Client: The target is a glyoxalase-like domain-containing protein from Bacteroidota.

Target sequence: MKFTKLVPNVFYTDIKVGLRLFVECLEFNIGYDELNSEDPFCVIEKDELRINLFQNKEYAEKDRPEFRLVTTDIKEVYKKVASTHPELLHPNLNKITLRPWGAREFALKDESDVCMIIQQW

Starting binder: GKLPSLEEAKEIGKDLREKWANRKPGVKADDITVEAKGRTYTSDDLMKLIQKLLKKLPRGSPEFEELRELAAQIAEIELNQ

Predicted complex (target, then binder):
């Protein structure tokens, strides 16, 4: 049994909040774009990562997604976030912190409570 | 307690950055503190304050941009230790 890719779905009441986190702050690119449709949707991509963003209030209210993005340069990511979108830093992990399991981490949280943990081993 | 104002946050940031610039070898960011109105601030505490102030401001307003710039300056302390 072989799988070749994981593509998560992330639901927002307002998809523009997700575009701010993923596209503006984390520099994902929009690949497929249905943002002007009756059911706003897009596919975002960065490196080998692919994520589906949906505007759907019902699903967004039931989902509190949390992701971990593993990077080779956590300081570069922190510098970008802190300089351009400091409001997105998670207040409970707003600086690069050595965790008990040996990785360095900080976190982001947007106004829809989507949480991103940035990790470097 | 009352949140410090934007101008008070800028003064705390200025003082933290001056102490950081003049630090002795081996001093860590968490060792540098500034007192304002009976409260002690590290760079981490100031970043939390900045985040609280940013949430009260319209995105793209002049005050928002001032706080964003302050956040970038304070982040350099964390990046350079």
């Amino acid at each position: 049994m072989k799988f070749t890719k994981l593509v998560p779905n992330v639901f927002y009441t307002d998809i523009k909040v997700g575009l701010r986190l993923f596209v503006e702050c984390l520099e994902f690119n929009i690949g497929y774009d249905e943002l002007n449709s009756e059911d706003p949707f897009c596919v975002i991509e960065k490196d080998e990562l692919r994520i589906n963003l949906f505007q759907n209030k019902e699903y967004a209210e039931k989902d509190r997604p949390e992701f971990r993005l593993v990077t080779t340069d956590i300081k570069e990511v922190y510098k970008k976030v802190a300089s351009t979108h400091p409001e997105l830093l998670h207040p409970n992990l707003n600086k690069i912190t050595l965790r008990p399991w040996g990785a360095r981490e900080f976190a982001l949280k947007d106004e829809s409570d989507v949480c991103m943990i940035i990790q470097q081993w | 307690g009352k949140l410090p104002s934007l101008e008070e946050a800028k003064e705390i940031g200025k003082d933290l950055r001056e102490k950081w610039a003049n630090r002795k070898p081996g001093v860590k960011a968490d060792d540098i503190t500034v007192e304002a109105k009976g409260r002690t601030y590290t760079s981490d505490d100031l970043m939390k304050l900045i985040q609280k102030l940013l949430k009260k401001l319209p995105r793209g307003s002049p005050e928002f941009e001032e706080l964003r710039e302050l956040a970038a300056q304070i982040a350099e302390i964390e990046l350079n230790q």

Consultant: All structures and binding outcomes here are predictions from modeled complexes, not measurements.

Client: The first candidate carries E76Q, in the binder's third helix. How does it do?

Consultant: It ranks far lower than the starting design. Glu76 forms a salt bridge with the target's Lys79, whereas with glutamine the binder cannot be placed reliably. Glutamine is similar in size but neutral, which suggests that the charge matters here.

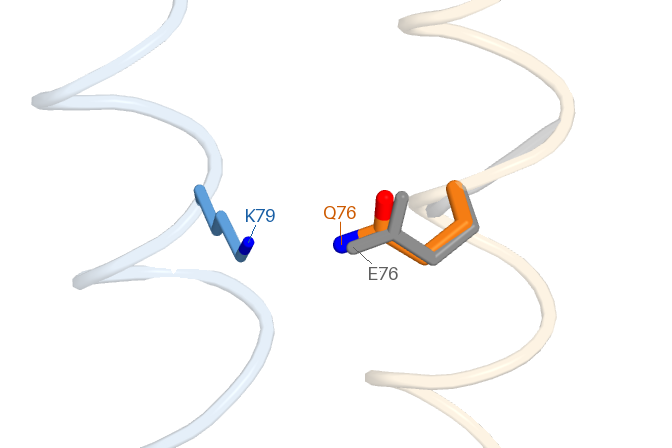
E76Q laid onto the earlier pose beside target Lys79, with the old side chain gray, the new one orange and target residues blue. Each close-up shows one of several predicted models, with close polar atoms joined by dashes; the text goes by what most predictions agree on, which may be fewer bonds.

Client: What about A75L, next door?

Consultant: It underperforms badly in silico. The binder's Ala75 rests against the target's Tyr78, and leucine leaves no trustworthy binding arrangement. There is probably too little room for a larger side chain.

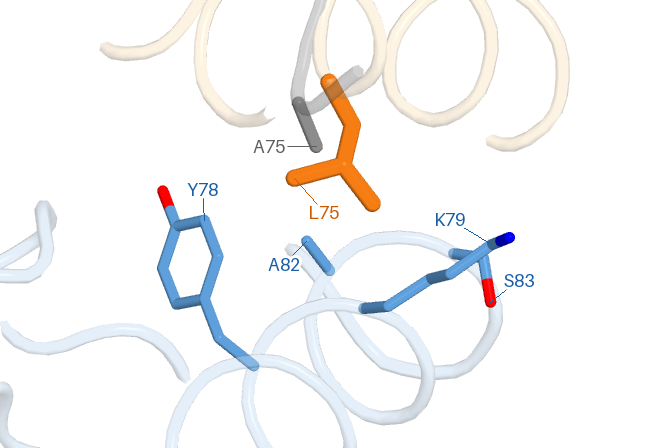
A75L with target Tyr78, Lys79, Ala82 and Ser83.

Client: And Q81R, at the binder's C-terminus?

Consultant: That is predicted to be harmful. Gln81 only grazes the target's Lys75, while arginine brings a positive charge near the target's Lys95. Repulsion may outweigh a new contact between binder Phe64 and target Glu87.

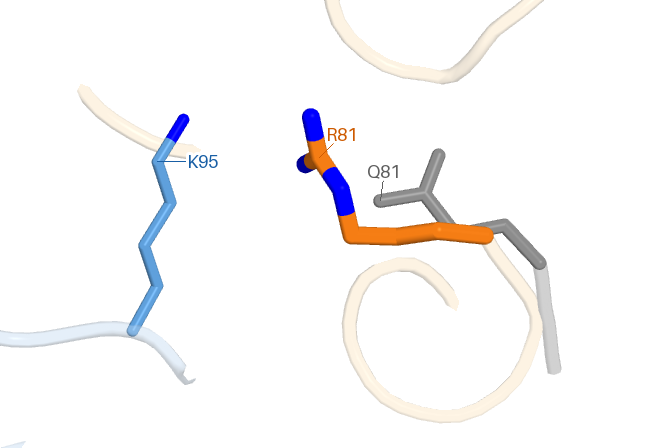
Q81R with target Lys95.

Client: How does R68L fare in the third helix?

Consultant: It ranks worse. Arg68 lies along the target's Ser83, Thr84 and Pro86, but leucine reaches only the proline. A shorter, nonpolar side chain seems unable to cover this partly polar helical surface.

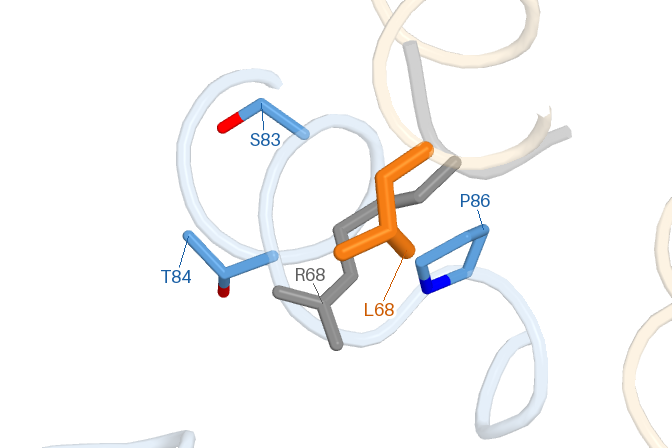
R68L with target Ser83, Thr84 and Pro86.

Client: What does E78Y do, further along that helix?

Consultant: It outperforms the starting design in silico and becomes the best design so far. Like the glutamate, the binder's new Tyr78 contacts the target's Lys95, and its ring may offer a broader surface for the lysine chain. Binder Asp44 also gains a salt bridge with Lys95, though binder Leu79 loses its backbone hydrogen bond to target Lys75.

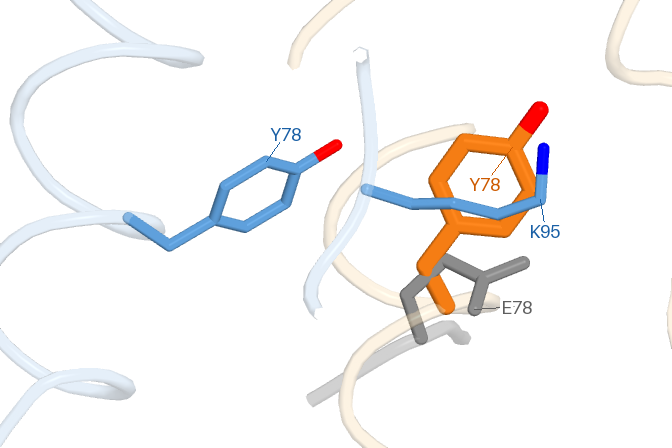
E78Y with target Tyr78 and Lys95.

Client: With that tyrosine in place, what about R59H, in the loop between the second and third helices?

Consultant: This candidate ranks lower. Arg59 sits near the target's like-charged Arg20 but forms a salt bridge with target Glu87. Histidine touches and hydrogen-bonds to Arg20, yet gives up the bridge, which appears to be worth more.

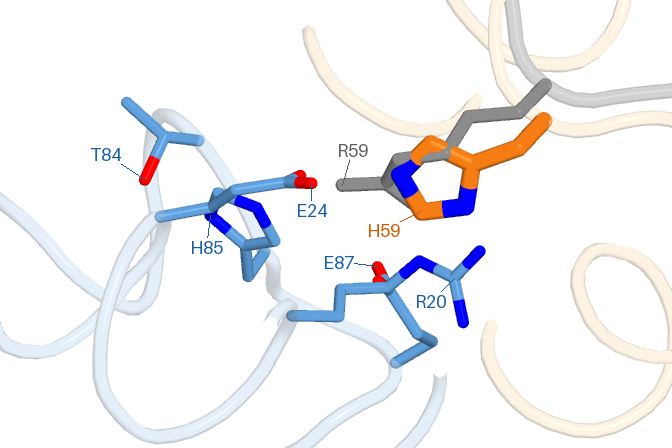
R59H with target Arg20, Glu24, Thr84, His85 and Glu87.

Client: And L54M, in the second helix?

Consultant: It is predicted to be harmless, with no clear gain, so leucine stays. Both side chains lie against the target's Pro86 and Glu87, and binder Arg59 adds some contact with Glu87. Either hydrophobic residue seems to fill this space adequately.

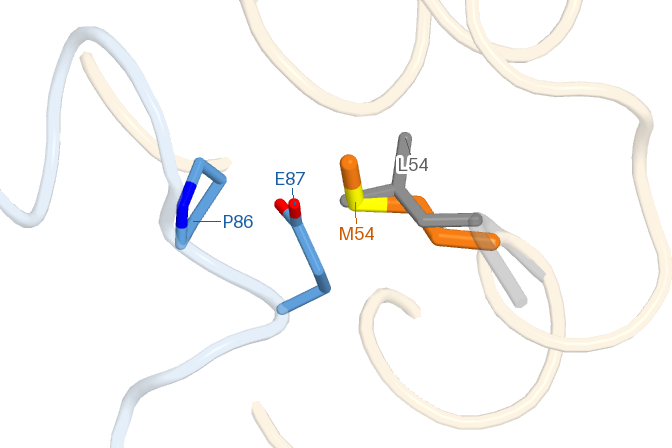
L54M with target Pro86 and Glu87.

Client: What happens with Q51K, a turn earlier?

Consultant: It ranks about level and is not kept. Gln51 touches the target's Leu89 and hydrogen-bonds to the backbone there and at Pro86. Lysine bonds to the backbone of target Glu87, Leu89 and Lys109 and leans on Pro91. Binder Arg68 gains a salt bridge with Glu87 but leaves target Ser83 and Thr84, so the gains and losses may cancel.

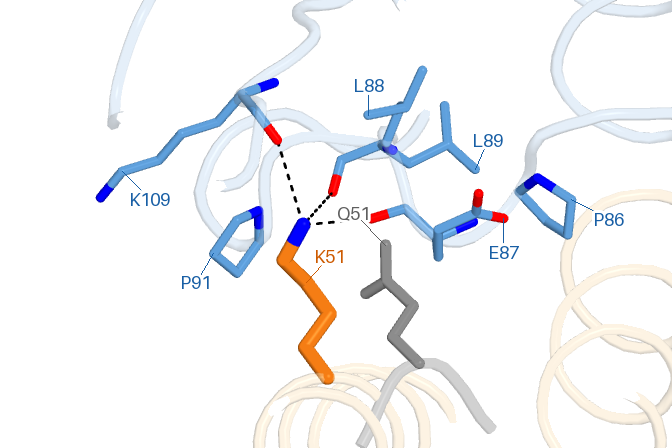
Q51K with target Pro86, Glu87, Leu88, Leu89, Pro91 and Lys109.

Client: Suppose A75E, Y78L and L79M come together in the third helix.

Consultant: The combination ranks far worse, and the binder docks differently. Position 75 leaves the target's Tyr78 for Ile96 and a salt bridge with Arg104. Position 78 moves from target Lys95 to Lys75, while position 79 keeps target Tyr78 but trades Lys75 and Lys79 for Lys95 and Ile96. Crowding at position 75 would fit the A75L result, but no single substitution can be blamed.

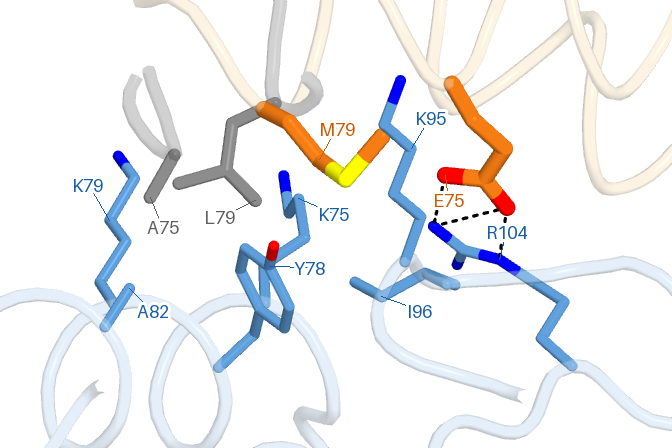
L79M and A75E with target Tyr78, Lys95, Ile96 and Arg104.

Client: Back in the loop, how about R59T?

Consultant: It underperforms in silico. Threonine merely brushes the target's Arg20 and loses the salt bridge with Glu87, and the bridge from binder Asp44 to target Lys95 also disappears. As with histidine, removing the like charge near Arg20 apparently does not repay losing a long, positive side chain.

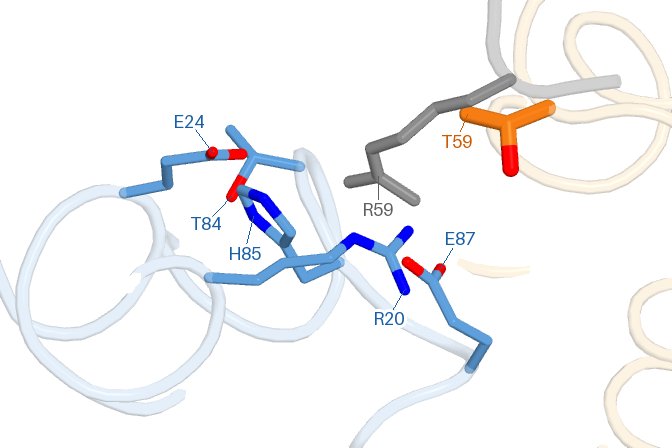
R59T with target Arg20, Glu24, Thr84, His85 and Glu87.

Client: What does Q51W do?

Consultant: It ranks higher, and joins E78Y in the best design so far. Tryptophan gives up glutamine's hydrogen bonds to the target backbone and settles against target Pro91 and Lys109. Binder Arg59 gains a salt bridge with target Glu111, and binder Arg68 one with Glu87 while leaving Ser83 and Thr84. Lysine produced a similar shift of Arg68 and also reached Pro91 without ranking higher, so the broad ring against proline may be the advantage.

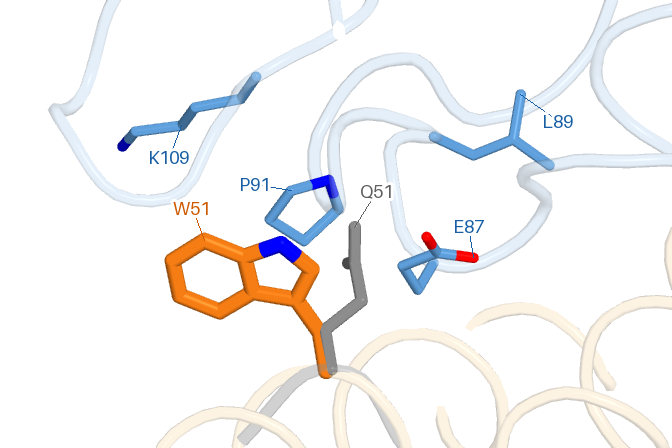
Q51W with target Glu87, Leu89, Pro91 and Lys109, with the old binder laid onto the new pose.

Client: And D44S and L54I in the second helix, with P58K in the following loop?

Consultant: Together they are predicted to be helpful, and all three enter the best design so far. Ser44 loses aspartate's salt bridge with the target's Lys95 but still touches it, keeps a hydrogen bond to target Asn94 and adds another through its own backbone. Ile54 contacts target Glu87 as leucine did, and neither residue at position 58 engages the target steadily. Binder Trp51 trades target Lys109 for Glu87, hydrogen-bonding to its backbone, while binder Arg59 loses Glu111. The credit cannot be divided among the substitutions.

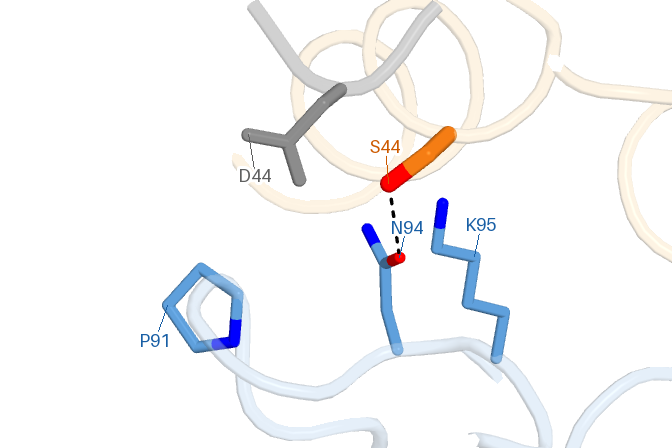
D44S with target Pro91, Asn94 and Lys95.

Client: How does R68L do on this background?

Consultant: It ranks far lower. Arg68 now lies along the target's Ser83, Thr84 and Pro86 and hydrogen-bonds to the Ser83 backbone. Leucine cannot make that bond and retains only Thr84 and Pro86. Binder Phe64 also loses target Glu87, and binder Arg59 loses target His85, suggesting that Arg68 helps seat its neighbors.

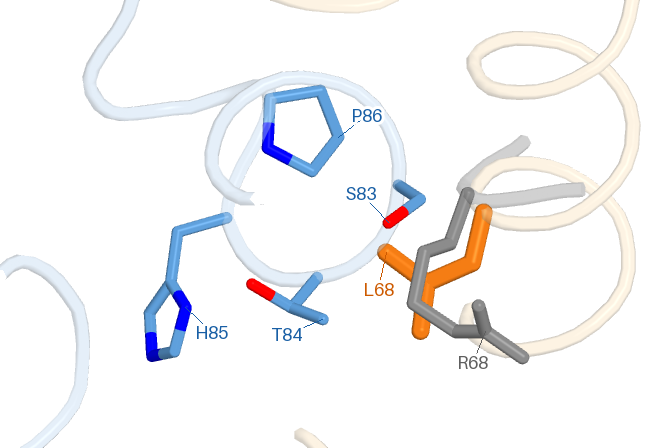
R68L with target Ser83, Thr84, His85 and Pro86.

Client: What about W51Q, F64W and R68E together?

Consultant: They are predicted to be very harmful, and no dependable complex emerges. The candidate replaces Trp51 against the target's Pro91 and Glu87, enlarges Phe64 beside Glu87, and reverses the charge of Arg68 along Ser83, Thr84 and Pro86. A glutamate near Glu87 could be repelled, but the effects are not separable.

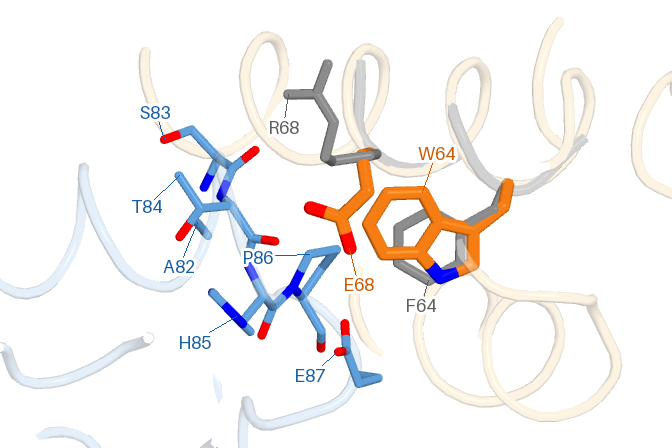
R68E and F64W laid onto the earlier pose, with target Ser83, Thr84, Pro86 and Glu87.

Client: And F64L alone, in the third helix?

Consultant: It ranks much worse. Phe64 rests against the target's Glu87, whereas leucine makes no lasting target contact. Binder Arg59 also loses its salt bridge with Glu87, its hydrogen bond to the target's Thr84 backbone and its contact with His85. New contacts from binder Met47 and Ile50 apparently cannot compensate.

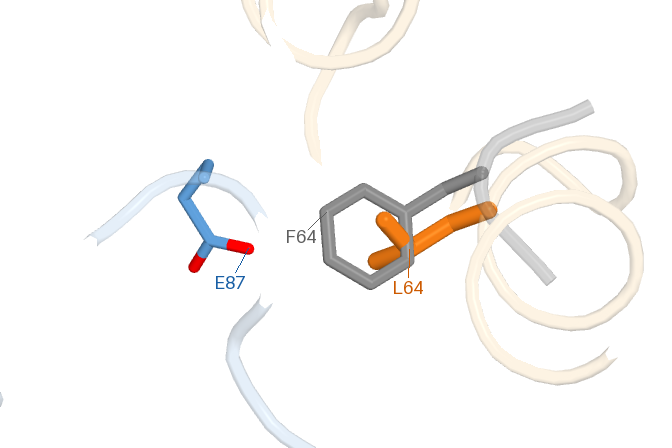
F64L with target Glu87.

Client: What about F64I?

Consultant: It underperforms by a wide margin in silico. Isoleucine also fails to hold the target's Glu87, and binder Arg59 loses the same interactions, even though binder Arg68 picks up a salt bridge with Glu87. Both aliphatic replacements suggest that the aromatic ring helps position Arg59.

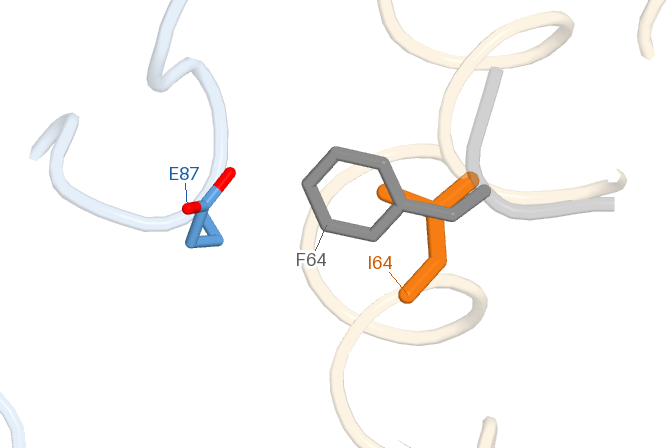
F64I with target Glu87.

Client: Which design comes out best overall?

Consultant: The one carrying D44S, Q51W, L54I, P58K and E78Y. It ranks far higher than the start, and its interface is predicted with confidence.

Final binder: GKLPSLEEAKEIGKDLREKWANRKPGVKADDITVEAKGRTYTSSDLMKLIWKLIKKLKRGSPEFEELRELAAQIAEIYLNQ

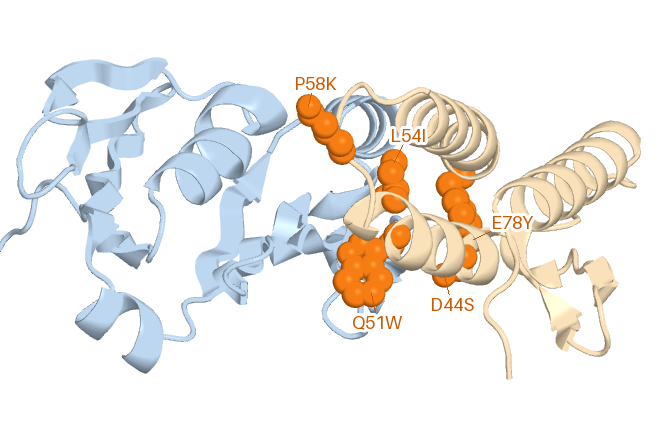
The whole final complex, with the target pale blue, the binder pale orange and side chains that differ from the start as orange spheres.

Client: So what does this target want from a binder?

Consultant: The predictions favor a closely fitted third helix, with a small residue at binder position 75 against target Tyr78 and a negative charge at 76 for target Lys79. Around the target's Ser83 to Glu87, they favor long, positive arginines at binder positions 59 and 68, with phenylalanine at 64 apparently supporting Arg59.

Aromatic rings are also favored at binder position 51, against target Pro91, and at 78, against target Lys95. Position 54 tolerates several hydrophobic side chains. Serine at 44 hydrogen-bonds to target Asn94, though its benefit is seen only alongside other substitutions.

The predictions argue against bulk at binder position 75, neutralizing Glu76, shortening either arginine, replacing Phe64 with a smaller aliphatic residue, or adding positive charge at position 81, near the target's Lys95.